# Mutating a minibinder against a BetI-type repressor domain

The target is a BetI-type transcriptional repressor C-terminal domain-containing protein.

Target sequence: MNRGEAEGRTIAEMLRQALTELIPLDDARRAEFLVRLAFADQAAHNARLAGVQRETLVGIRSRVAQAIKNGTVCGEVAQGIDAADQVLGIVAFAEGLALHTHIDPDGTPKPAILAALDDHLGRVLTGTCRRAQLGWRPARPHPGTHSTPLPRWTAATL

Starting binder sequence: DKEEELRALLAIVAAIVAALSQYDDKLADKVEKFIKDDNIPKYLLDLLDFLIKYMEEEGDEAFEYFKEVAEFLKKEAEKIKEEE

All structures and effects on binding described here are computed estimates, presumably reasonable but never measured.

## 1. Ile12Ser

In helix 1 of the binder, Ile12 rests against the target's Phe39 and Gln42. The first candidate replaces it with serine. The predicted interaction suffers greatly, and the starting design remains the parent sequence. No reliable binding pose emerges, probably because small, polar serine cannot supply the hydrophobic surface that isoleucine offers these residues.

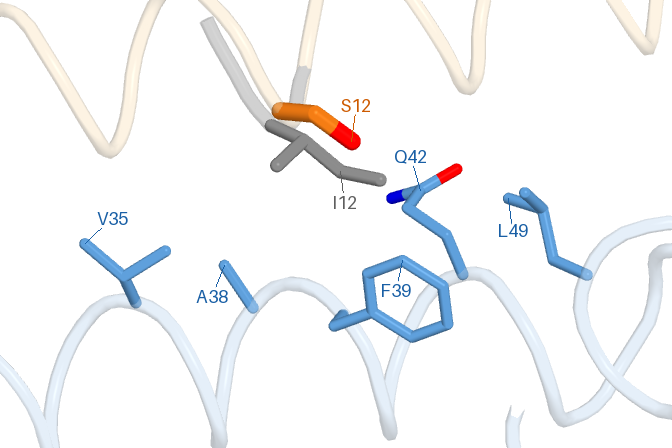
Ile12Ser laid onto the earlier pose, near target Val35, Phe39 and Gln42, with the old side chain gray, the new one orange and target residues blue. The close-ups each come from a single predicted structure, whose polar contacts are dashed; the text counts only contacts that most of the models share.

## 2. Ala62Asp

Ala62, in helix 4, has no consistent contact with the target and is mutated to aspartate. With Ala62Asp included, the binder is expected to outbind the parent sequence. Asp62 lies against target Ala28 and forms a salt bridge with Arg29, a charge pairing that likely explains the gain. This candidate becomes the parent sequence.

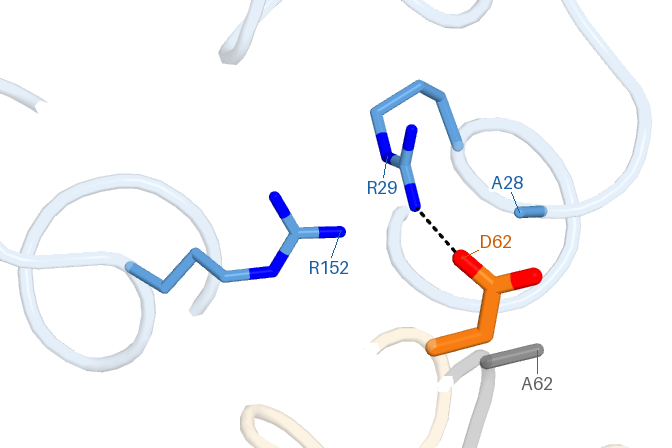
Ala62Asp with target Ala28, Arg29 and Arg152.

## 3. Gln22Asn

Gln22 in helix 1 only grazes target Ala31, and asparagine shortens it by one methylene group. Predicted binding with Gln22Asn holds. Asn22 has no regular partner on the target, suggesting that the original contact contributes little. As with any neutral result, the parent sequence stays unchanged.

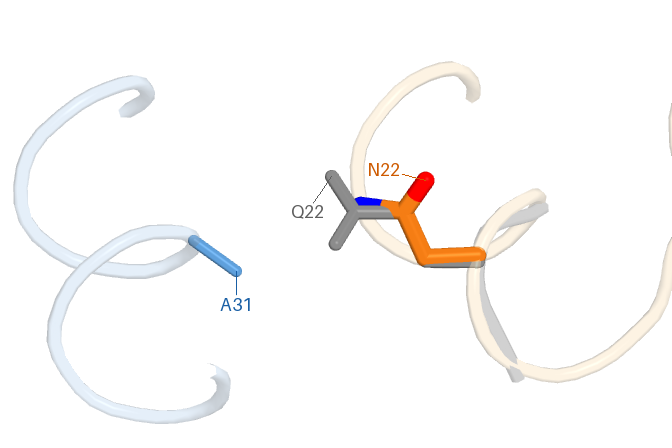
Gln22Asn with target Ala31.

## 4. Glu64Asn

Glu64Asn removes a negative charge from helix 4, where the glutamate brushes target Arg152. The variant is predicted to bind about as strongly as the parent sequence. Asn64 makes no lasting contact, so the nearness of opposite charges here seems to be worth little.

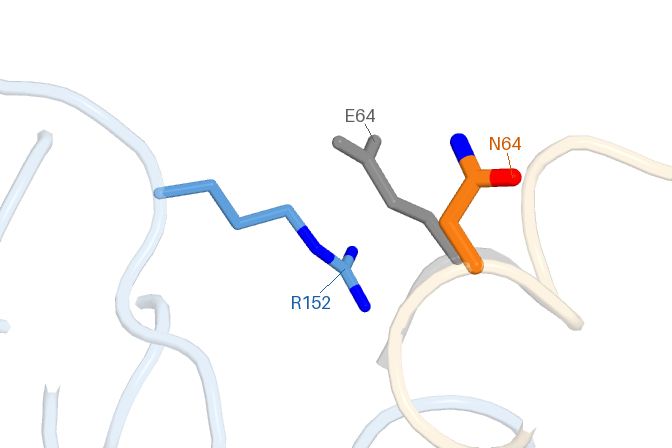
Glu64Asn with target Arg152.

## 5. Asp62Ser

This candidate puts serine in place of Asp62, which touches target Ala28 and pairs with Arg29. The modelled interaction suffers, and aspartate is retained. Ser62 manages only a glancing contact with target Glu32. Since both alanine and serine fall short of aspartate, the negative charge is probably what matters.

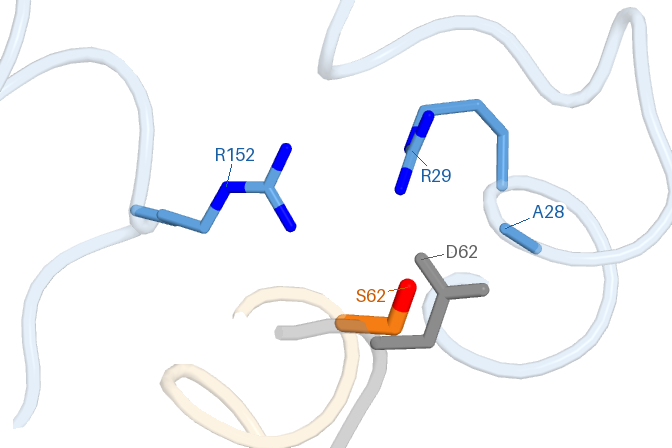
Asp62Ser with target Ala28, Arg29 and Arg152.

## 6. Ile12Glu

Ile12Glu introduces a charge where isoleucine meets target Phe39 and Gln42. As long as it carries this mutation, the binder is expected to underperform the parent sequence. It adopts a different pose, with Glu12 against target Arg130 and salt-bridged to Arg131. The original site presumably disfavors burying a carboxylate, and Ile12 stays.

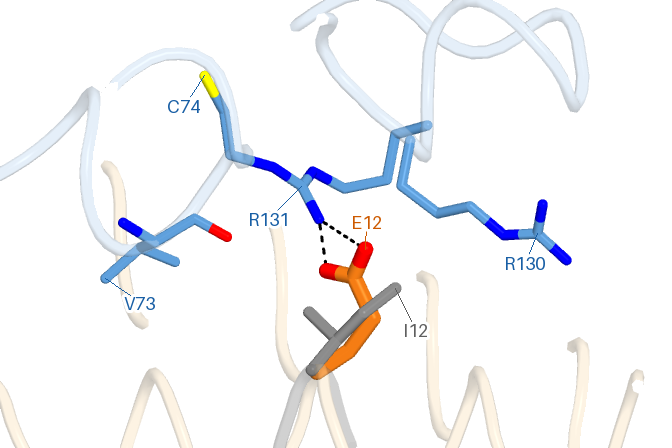
Ile12Glu with the old binder laid onto the new pose, near target Val73, Cys74, Arg130 and Arg131.

## 7. Glu68Ala

Glu68 in helix 4, which leans on target Trp153, is trimmed to alanine. Computed binding holds steady. Ala68 keeps no stable contact with the target, which implies that the glutamate's contact is dispensable. The mutation is not carried forward.

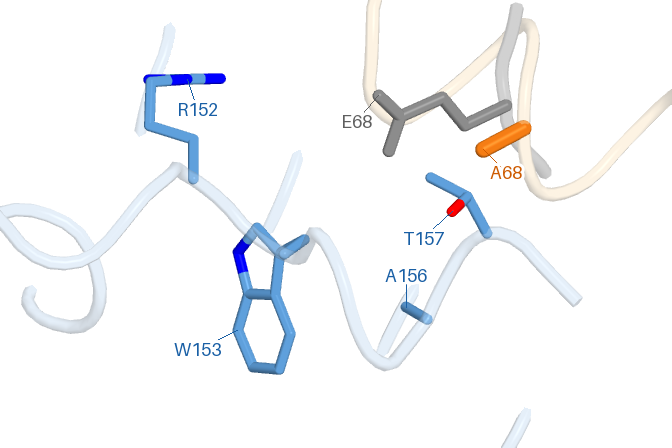
Glu68Ala with target Arg152, Trp153, Ala156 and Thr157.

## 8. Tyr65Arg

Tyr65 in helix 4 nestles against target Glu32, Val35 and Trp153, and this candidate substitutes arginine. The variant is predicted to bind far less strongly and is set aside. Arg65 still touches Glu32 and Trp153 and forms salt bridges with target Glu21 and Glu32, but it loses Val35 and approaches the positive charge of target Arg29. Lost aromatic packing and charge repulsion likely outweigh the new ion pairs.

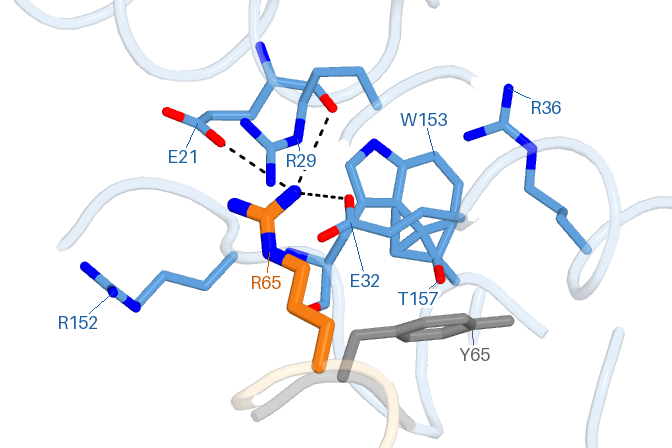
Tyr65Arg with target Glu21, Arg29, Glu32 and Trp153.

## 9. Gln22Arg

Gln22, in marginal contact with target Ala31, now becomes a longer, positively charged arginine. The predicted interaction suffers, so glutamine remains. Arg22 gains a salt bridge with target Asp27, and the contacts alone do not explain the decline.

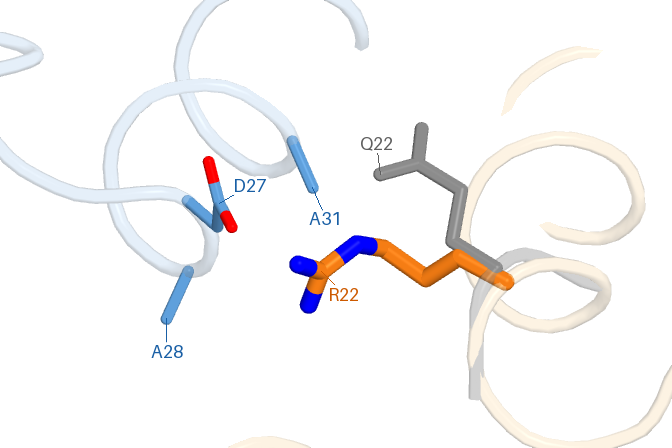
Gln22Arg with target Asp27, Ala28 and Ala31.

## 10. Glu5Asp

Glu5 in helix 1 forms a salt bridge with target Arg48. Aspartate offers the same charge on a shorter side chain. With Glu5Asp included, the binder is expected to outbind the parent sequence.

Asp5 keeps the salt bridge, packs against Arg48 and hydrogen-bonds to target Asn46. Elsewhere in the binder, Ala8 gains contact with Asn46, and Ile80 with Arg48. The shorter side chain may let this end of the binder settle closer. This candidate, carrying both Glu5Asp and Ala62Asp, becomes the parent sequence.

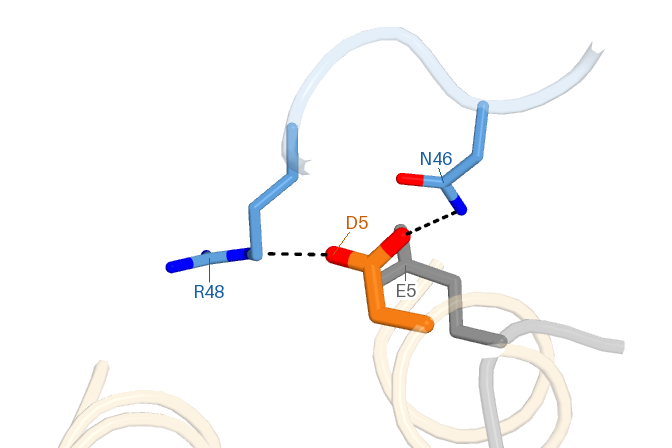
Glu5Asp with target Asn46 and Arg48.

## 11. Tyr65Phe

In the current parent sequence, Tyr65 contacts target Glu32, Val35, Arg36, Arg152 and Trp153. Tyr65Phe removes its hydroxyl group. Predicted binding holds. Phe65 keeps all these partners except Arg152, while binder Ala8 loses contact with target Asn46. The ring appears to do most of the work, but with nothing gained, tyrosine stays.

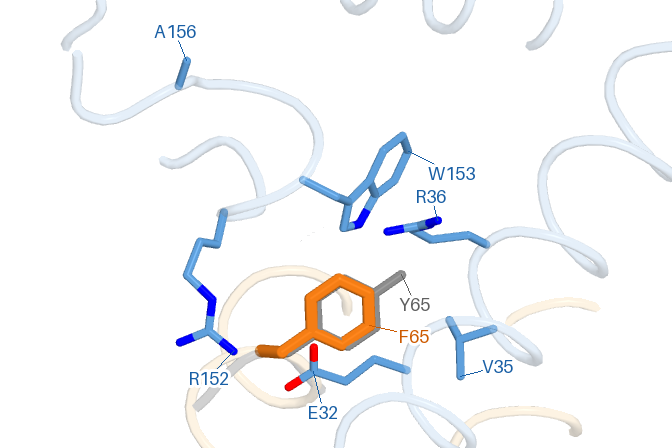
Tyr65Phe with target Glu32, Val35, Arg36, Arg152 and Trp153.

## 12. Ala18Glu

Ala18 in helix 1 has no persistent target contact and is changed to glutamate. In the prediction, the variant binds about as strongly as the parent sequence. Glu18 likewise finds no partner, which probably explains the tolerance. Elsewhere, binder Val69 trades target Trp153 for Ala155, binder Phe72 also loses Trp153, and binder Tyr65 loses target Arg152, with no evident net cost.

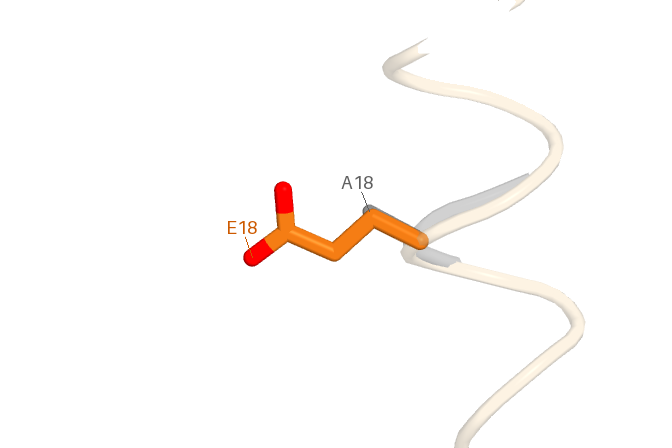
Ala18Glu, with no target residue close enough to draw.

## 13. Val13Ala

Val13Ala shrinks a helix 1 residue that does not regularly touch the target. The modelled interaction is essentially unaffected. Ala13 also stays clear of the target, probably because adjacent helical residues point about 100 degrees apart, turning it away from the surface that Ile12 meets.

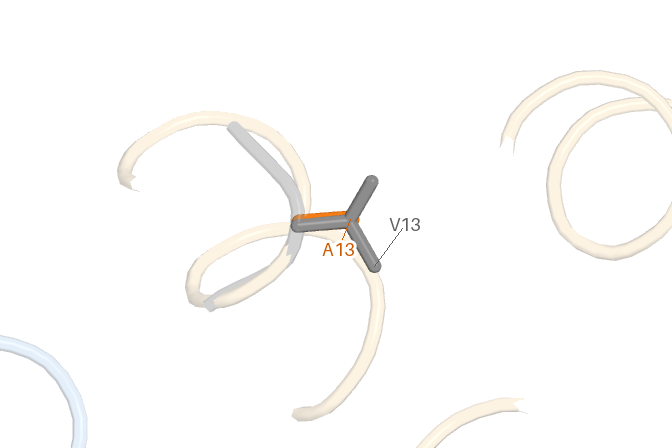
Val13Ala, with no target residue near enough to show.

## 14. Glu61Tyr

Glu61 in helix 4 skims target Arg152 and is replaced by tyrosine. With this mutation, the binder is expected to track the parent sequence closely. Tyr61 finds no stable contact, and binder Asp62 loses its salt bridge to target Arg29. The contacts do not explain why that loss is tolerated, which argues for caution in crediting the bridge alone for the benefit of Asp62. Glu61 is retained.

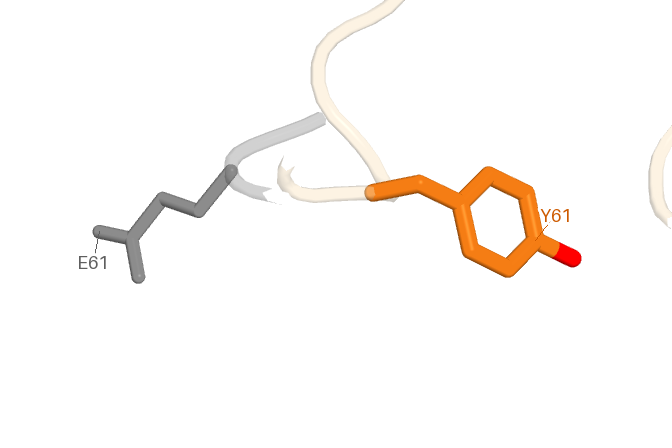
Glu61Tyr with the old binder laid onto the new pose and no target residue close enough to draw.

## 15. Tyr65Ile

Tyr65Ile places a branched aliphatic side chain where the ring meets target Glu32, Val35, Arg36, Arg152 and Trp153. Predicted binding worsens, and tyrosine is kept. Ile65 reaches only Glu32 and Arg152. Taken with the phenylalanine and arginine candidates, this suggests that the site favors a broad aromatic ring and that hydrophobicity alone is insufficient.

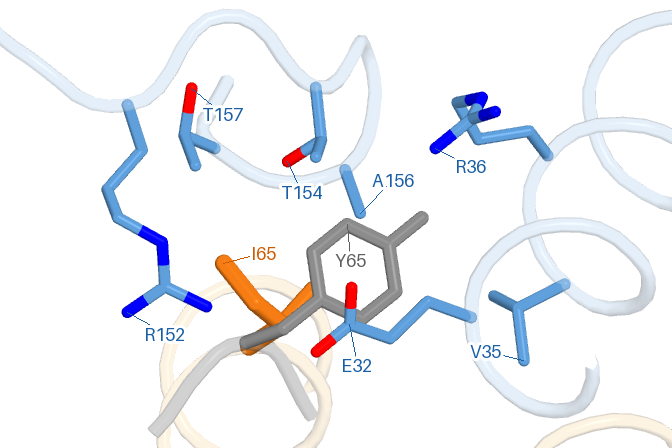
Tyr65Ile with target Glu32, Val35, Arg36 and Arg152.

## 16. Glu64Asp

Glu64, lightly touching target Arg152, is shortened to aspartate with its charge intact. The variant is predicted to bind about as strongly as the parent sequence, which is kept. Asp64 makes no dependable contact, like asparagine before it, so neither charge nor length seems important here.

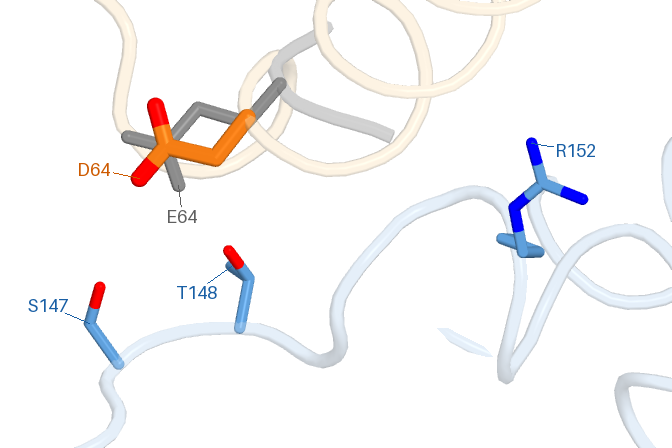
Glu64Asp with target Ser147, Thr148 and Arg152.

## The resulting design

The best design carries Glu5Asp and Ala62Asp. It is predicted to bind far better than the starting design, and its interface is modelled with confidence.

Final binder sequence: DKEEDLRALLAIVAAIVAALSQYDDKLADKVEKFIKDDNIPKYLLDLLDFLIKYMEEEGDEDFEYFKEVAEFLKKEAEKIKEEE

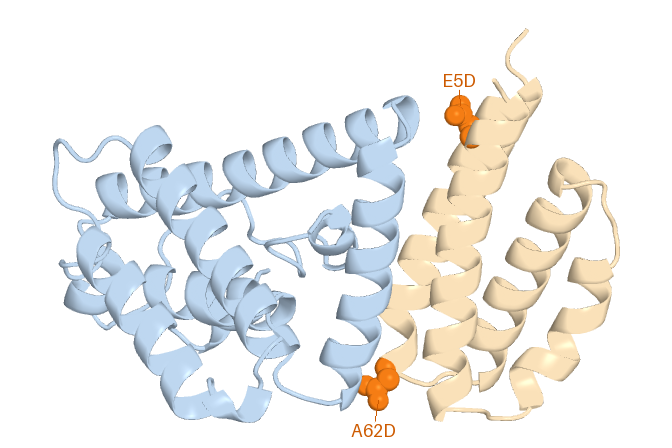
The final complex, with the target pale blue, the binder pale orange and the side chains changed by Glu5Asp and Ala62Asp as orange spheres.

## What this target wants from a binder

The predictions favor a hydrophobic center presented by helices 1 and 4. Binder position 12 suits a substantial nonpolar side chain such as isoleucine, set against target Phe39 and Gln42. Position 65 suits an aromatic ring, tyrosine or phenylalanine, spanning target Glu32, Val35, Arg36 and Trp153. Binder Ile16, Phe66, Val69 and Phe72 add further packing, although no candidate tests them.

Around this center, the predictions favor aspartates facing target arginines: binder Asp5 beside Arg48 and Asn46, and binder Asp62 beside Arg29. Binder Glu76 and Glu83, also untested, form further salt bridges with Arg48. Positions 13, 18, 61, 64 and 68 of the binder tolerate the mutations tried but gain nothing from them.

The predictions disfavor small polar or acidic residues at binder position 12, loss of the ring at 65, loss of the carboxylate at 62 and arginine at 22. Above all, they favor adding salt bridges only while preserving the central packing, and even then a new charge pair does not guarantee a gain.